Shaping a minibinder for a bacterial COQ10 START domain

How can a small helical protein cover a surface that is oily in some places and positively charged in others? That is the problem posed by this site on a bacterial coenzyme Q-binding protein COQ10 START domain-containing protein. Its helices, strands and loops mix hydrophobic side chains and glycines with several arginines. All structures and effects on binding described here come from computer modelling, not measurement.

The target sequence is: MIVVERRRTVAAPRSSVWAVLVDPWRFGDWWPRAVSSERAGAGAWRARLAPPRRPQATVTAVFERCETHEPTRFVFRQRVDGTPFGRTFRRVEWAFELARRGDGVSERTEIAATARVELKGLGRLGSLQVRRAFRRTADSALARLDALLAGDPRKA

The starting binder, 86 residues long, is: MTEKEKKALIKYLRGYIGGGIKEVQSMEVKTVEDAQKVANIVYAFAIVMDIWVKESPEVEAAMEANVQKLDKVYNKKMAKLRKLEA

Structure prediction before any mutation:
Amino acid sequence: MIVVERRRTVAAPRSSVWAVLVDPWRFGDWWPRAVSSERAGAGAWRARLAPPRRPQATVTAVFERCETHEPTRFVFRQRVDGTPFGRTFRRVEWAFELARRGDGVSERTEIAATARVELKGLGRLGSLQVRRAFRRTADSALARLDALLAGDPRKA
Amino acid sequence: MTEKEKKALIKYLRGYIGGGIKEVQSMEVKTVEDAQKVANIVYAFAIVMDIWVKESPEVEAAMEANVQKLDKVYNKKMAKLRKLEA
Repeated sequence: MIVVERRRTVAAPRSSVWAVLVDPWRFGDWWPRAVSSERAGAGAWRARLAPPRRPQATVTAVFERCETHEPTRFVFRQRVDGTPFGRTFRRVEWAFELARRGDGVSERTEIAATARVELKGLGRLGSLQVRRAFRRTADSALARLDALLAGDPRKA
Repeated sequence: MTEKEKKALIKYLRGYIGGGIKEVQSMEVKTVEDAQKVANIVYAFAIVMDIWVKESPEVEAAMEANVQKLDKVYNKKMAKLRKLEA
């Protein structure tokens, strides 16, 4: 089990962060490599991911909600079984936790993103590289969330 | 990463992508659904491969030819579908 946790404080109310985080139609705005996202049944969504160095191509990935504790904790996983990702990953799970910092018009939100990743077979030889890659994914997701929330006209 | 671990990782990745190349080569692409299955295999490999190569230029260099071959096989399958649709 590989566990990665990254944190970022964004200049937005917790309710605003929560609204973006749990909206399957907004996932494509902040998830790394995602170019679009749509709801795919109850508690699931489908994202089209752009692979590296092939900008015209997309890979479909499906995500499923595991836990929702408004407005503090959102947990989801990538569906890997029966997909090409299942050759490498047994489990990919993400948890997002939100804590208020400050109050009133100065409210900020600390976002903790945690990835829990389980590898298959000889892919375990690359556990350090996988840890670093998921750290970068978490940092990128948090940076995109920060940028997205900074562009909200109601915050200005 | 030790030199021994690096060699083992390269061997694993070559086997992994080689299996993907053979799978794509064996697939018939007659419909958009077939093309989506091929694309999911190829581009999931690209995302997964990026995990290992991004941290190691030596691994990236060692895998370049295998990645180019996968792209070639994919493009050939997609070109065939486009001709059938015309």

The binder's second helix makes most of the contacts, with the first alongside and the third reaching a target loop. Each trial makes one swap in the running best and is compared with it.

What happens with W52A, in the binder's second helix? The design is predicted to bind far worse. Trp52 lies against the target's Gly126, Gln129 and Val130, whereas with alanine no reliable bound arrangement emerges. Glycine leaves room for a broad ring to approach a helix, and a methyl group probably cannot fill that space. Tryptophan stays.

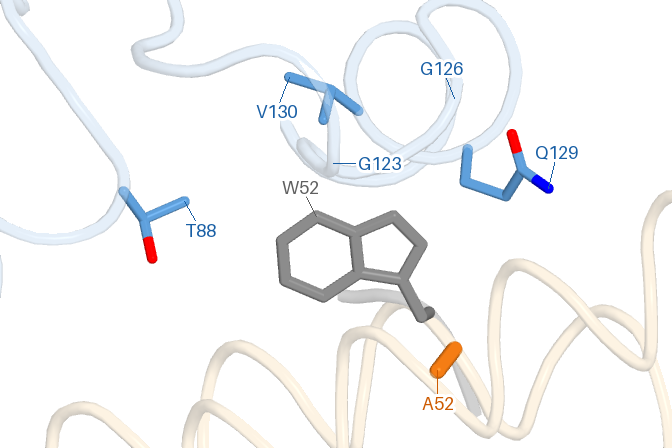
W52A near target Thr88, Gly126 and Val130, with the old side chain gray, the new one orange and target residues blue. Each close-up shows one of several predicted models, with close polar atoms joined by dashes; some don't hold up in repeat predictions, and the text doesn't count them.

How does A46M, in the same helix, fare? The modelled interface improves, and this becomes the running best. Both alanine and methionine touch the target's Pro52, which the longer, flexible side chain may cover more fully. Other contacts shift too: binder Leu9 reaches target Gly126 and binder Tyr16 hydrogen-bonds to the backbone of target Pro84, while binder Tyr43 leaves target Val59. The benefit may therefore not be purely local.

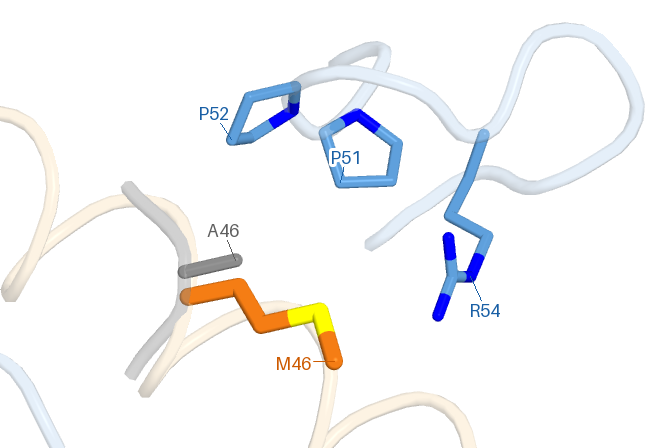
A46M beside target Pro51, Pro52 and Arg54.

What does D71E do in the third helix? Predicted binding is better, so the swap joins Met46 in the running best. Either acid forms a salt bridge with the target's Arg54, so the contacts alone do not explain the gain. Glutamate generally suits a helix better than aspartate, which may contribute.

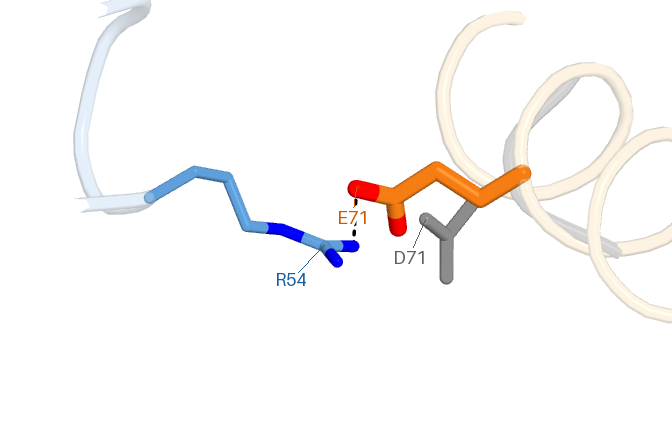
D71E and target Arg54.

What follows from A8S, in the first helix? The modelled interface deteriorates, and alanine is kept. Both side chains only graze the target's Leu125. Nearby, binder Leu9 loses target Gly126, and binder Tyr12 and Tyr16 stop nestling against target Thr88, although the second helix gains contacts. Serine, more polar and less helix-friendly, may unsettle how the first helix sits.

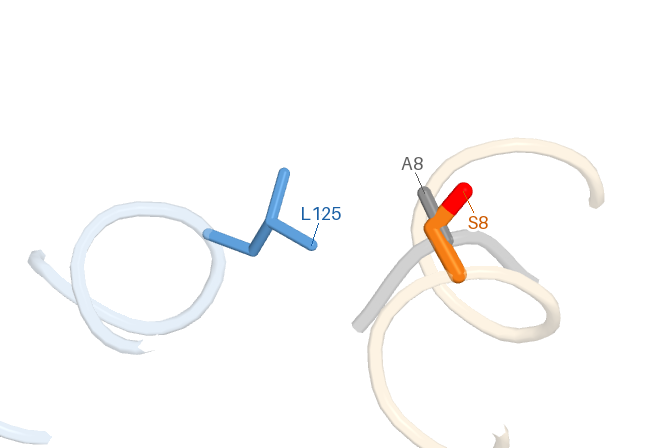
A8S next to target Leu125.

How does W52A play out with Met46 and Glu71 present? Again the binder is predicted to bind far worse. Trp52 now spans the target's Thr88, Leu119, Gly123, Gly126 and Val130, and the alanine version has no dependable placement on the target. The ring appears to anchor the interface and is retained.

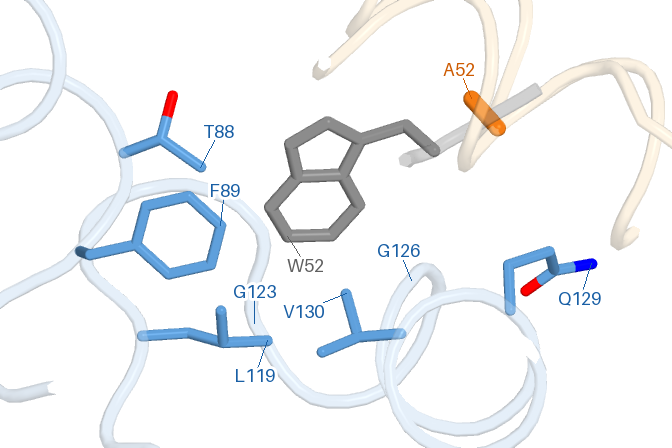
W52A amid target Thr88, Leu119, Gly123, Gly126 and Val130.

What about I51P, one position earlier? Predicted binding worsens, and the swap is dropped. Ile51 fits against the target's Phe89, Val130 and Ala133. Proline keeps Ala133 and touches Arg136 but gives up the other hydrophobic partners. It also lacks the backbone NH that a helix uses for hydrogen bonding, so both poorer filling and strain are plausible.

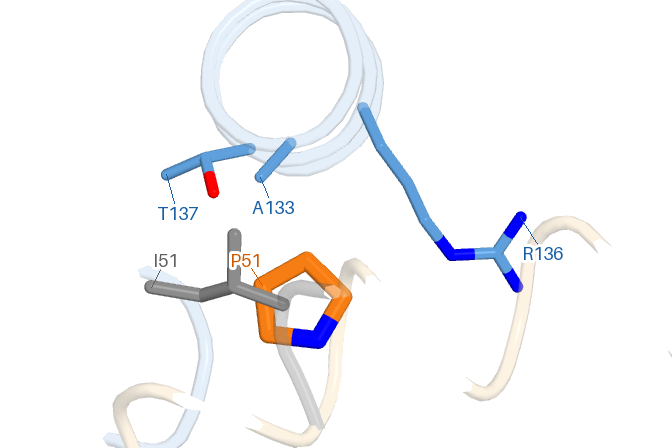
I51P near target Ala133, Arg136 and Thr137, with the old binder overlaid on the new pose.

Where does I41A, earlier in the second helix, lead? It gives a design predicted to bind worse, so isoleucine remains. Either residue only brushes the target's Pro84. Elsewhere, binder Leu9 loses target Gly126, while binder Tyr12 trades close packing with target Thr88 for a hydrogen bond. Ile41 may support the arrangement of its neighbours.

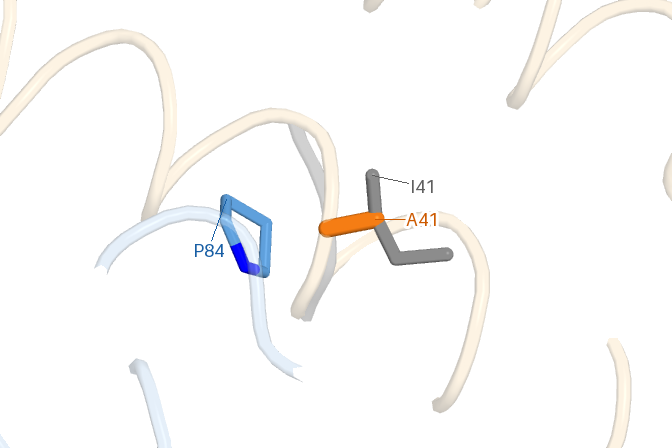
I41A beside target Pro84.

What is the effect of L9F, in the first helix? The modelled interface improves, and Phe9 enters the running best. Leucine touches the target's Gly126, while phenylalanine covers Leu125 as well. A flat hydrophobic ring plausibly suits this stretch, lying over the glycine and against the leucine. Binder Tyr12 also gains a hydrogen bond to target Thr88, though it and Tyr16 no longer nestle against that residue.

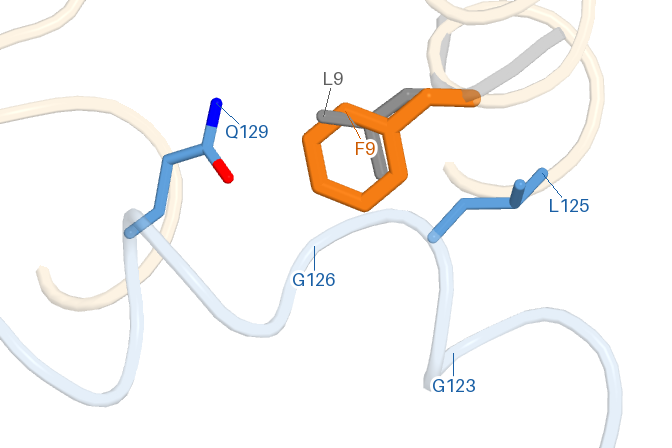
L9F with target Gly123, Leu125, Gly126 and Gln129.

What does W52A do alongside Phe9? The design is predicted to bind worse, though the drop is less severe than before. Alanine merely skims the target's Gln129, abandoning the ring's contacts with Thr88, Leu119, Gly123, Gly126 and Val130. Phe9 may cushion the loss, but Trp52 stays.

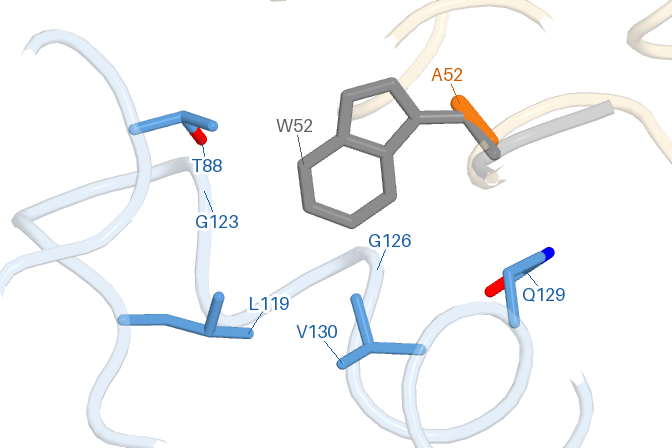
W52A among target Thr88, Leu119, Gly126, Gln129 and Val130.

How does the first helix respond to Y12T? The modelled interface deteriorates sharply, and tyrosine is kept. Tyr12 rests against the target's Leu122 and Gly123 while hydrogen-bonding to Thr88, and threonine retains only Leu122. Although it also has a hydroxyl, it is probably too short to bridge these partners. Binder Tyr16 also loses its bond to the backbone of target Pro84, and binder Trp52 loses target Leu119.

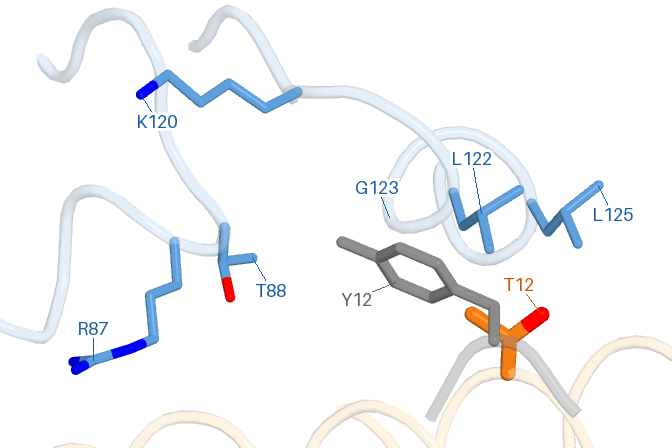
Y12T near target Thr88, Leu122 and Gly123.

And I41A, with Phe9 in place? Once more the design is predicted to bind worse and is set aside. The faint contact with target Pro84 persists, but binder Ile47 parts from target Leu49. This again suggests an indirect role for Ile41, which the contacts do not fully explain.

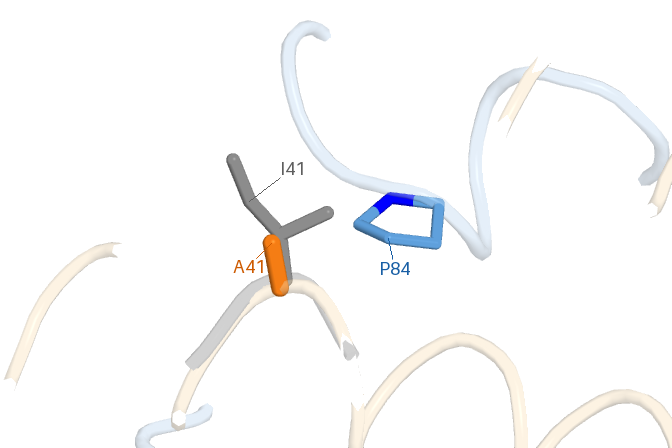
I41A and target Pro84.

What comes of I51P in this running best? The modelled interface deteriorates, so Ile51 stays. Proline keeps the target's Ala133 and gains a backbone hydrogen bond to Arg136, but loses Phe89 and Val130. The whole binder shifts, and its Phe9 leaves target Leu125. The new bond apparently cannot repay the disrupted fit.

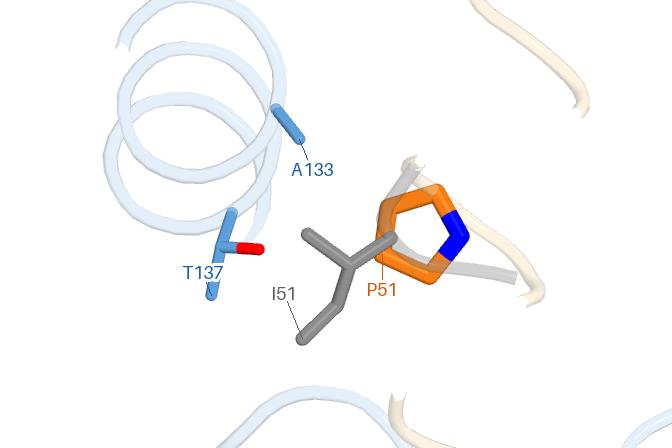
I51P near target Ala133 and Thr137, with the old binder superimposed on the new pose.

How does I51L compare? Leucine, too, is predicted to bind worse and is not adopted. It preserves contact with the target's Phe89 and Ala133 but, like proline, misses Val130. Because leucine matches isoleucine in size and suits helices, the position of the branch probably matters here.

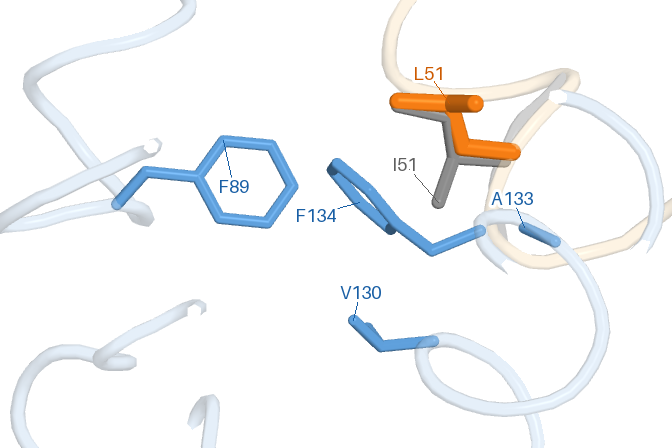
I51L among target Phe89, Val130, Ala133 and Phe134.

What does E23D change in the first helix? Predicted binding is about the same, and the running best keeps glutamate. Both acids form a salt bridge with the target's Arg87, whose long, flexible side chain can presumably accommodate either length.

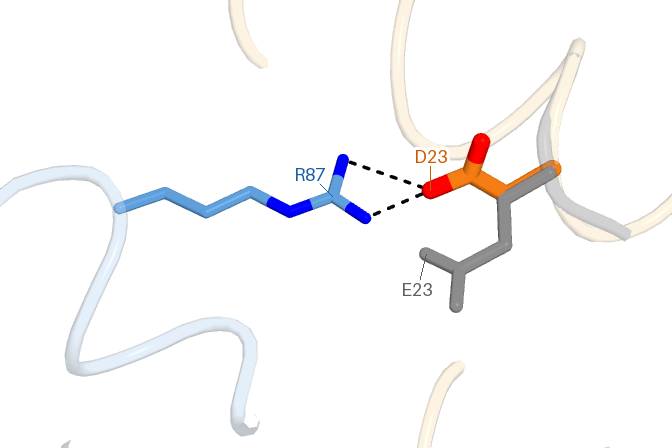
E23D facing target Arg87.

What happens with G20M, roughly a turn away? The binder is predicted to bind worse, so glycine remains. Methionine, like glycine, makes only glancing contact with the target's Arg87. Meanwhile, binder Tyr16 switches its hydrogen bond from target Pro84 to Thr88, and binder Tyr12 loses its own bond to Thr88. The added bulk may nudge the helix without finding a hydrophobic partner.

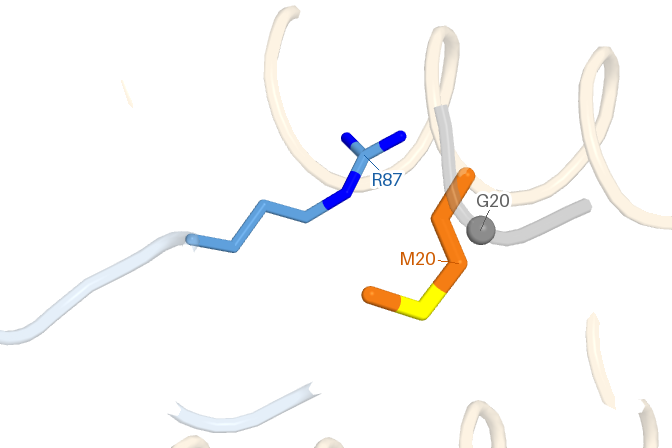
G20M beside target Arg87.

How does E71L turn out? The modelled interface is essentially unchanged in quality, and Glu71 is retained. Leucine gives up the salt bridge and only skirts the target's Arg54, while binder Glu64 pairs with target Arg53, perhaps compensating. The bridge to Arg54 thus seems dispensable. Leucine and glutamate both favor helices more than aspartate does, which could account for the pattern here.

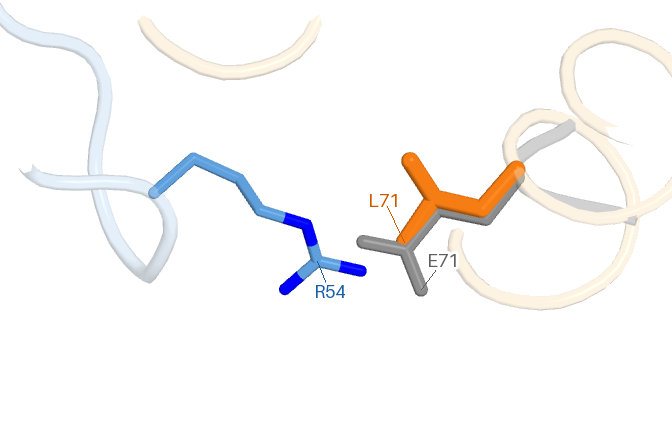
E71L next to target Arg54.

The overall best design carries L9F, A46M and D71E, and is predicted to bind far better than the start, with a confidently modelled interface.

Its sequence is: MTEKEKKAFIKYLRGYIGGGIKEVQSMEVKTVEDAQKVANIVYAFMIVMDIWVKESPEVEAAMEANVQKLEKVYNKKMAKLRKLEA

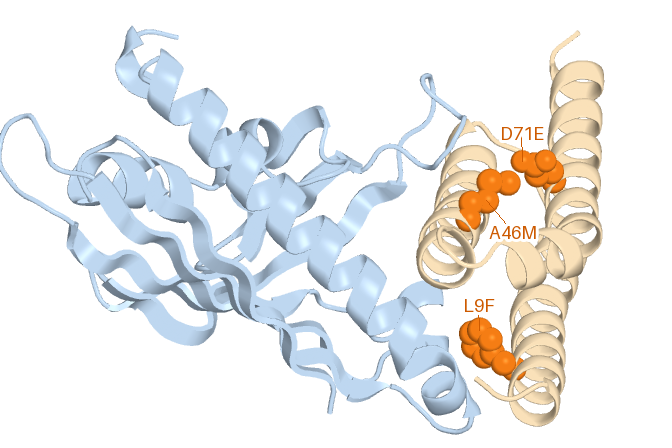
The final complex, with the target pale blue, the binder pale orange and side chains that differ from the start as orange spheres.

What, then, does this target want? The predictions favor aromatic rings on the binder against the target helix bearing Gly123 and Gly126: tryptophan at 52, phenylalanine at 9, and tyrosine at 12, whose hydroxyl also reaches target Thr88. They favor isoleucine at 51, against target Phe89, Val130 and Ala133, and methionine over alanine at 46. Binder Tyr16, Tyr43, Ala44, Phe45 and Ile47 add further contacts, though none is tested by a swap.

Among the charged positions, either acid serves at binder position 23, and glutamate or leucine at 71. Binder Asp50 and Glu55, also untested, pair with target Arg33 and Arg136. The predictions argue against shrinking Trp52, Tyr12 or Ile41, and against proline or leucine at 51, serine at 8 and methionine at 20.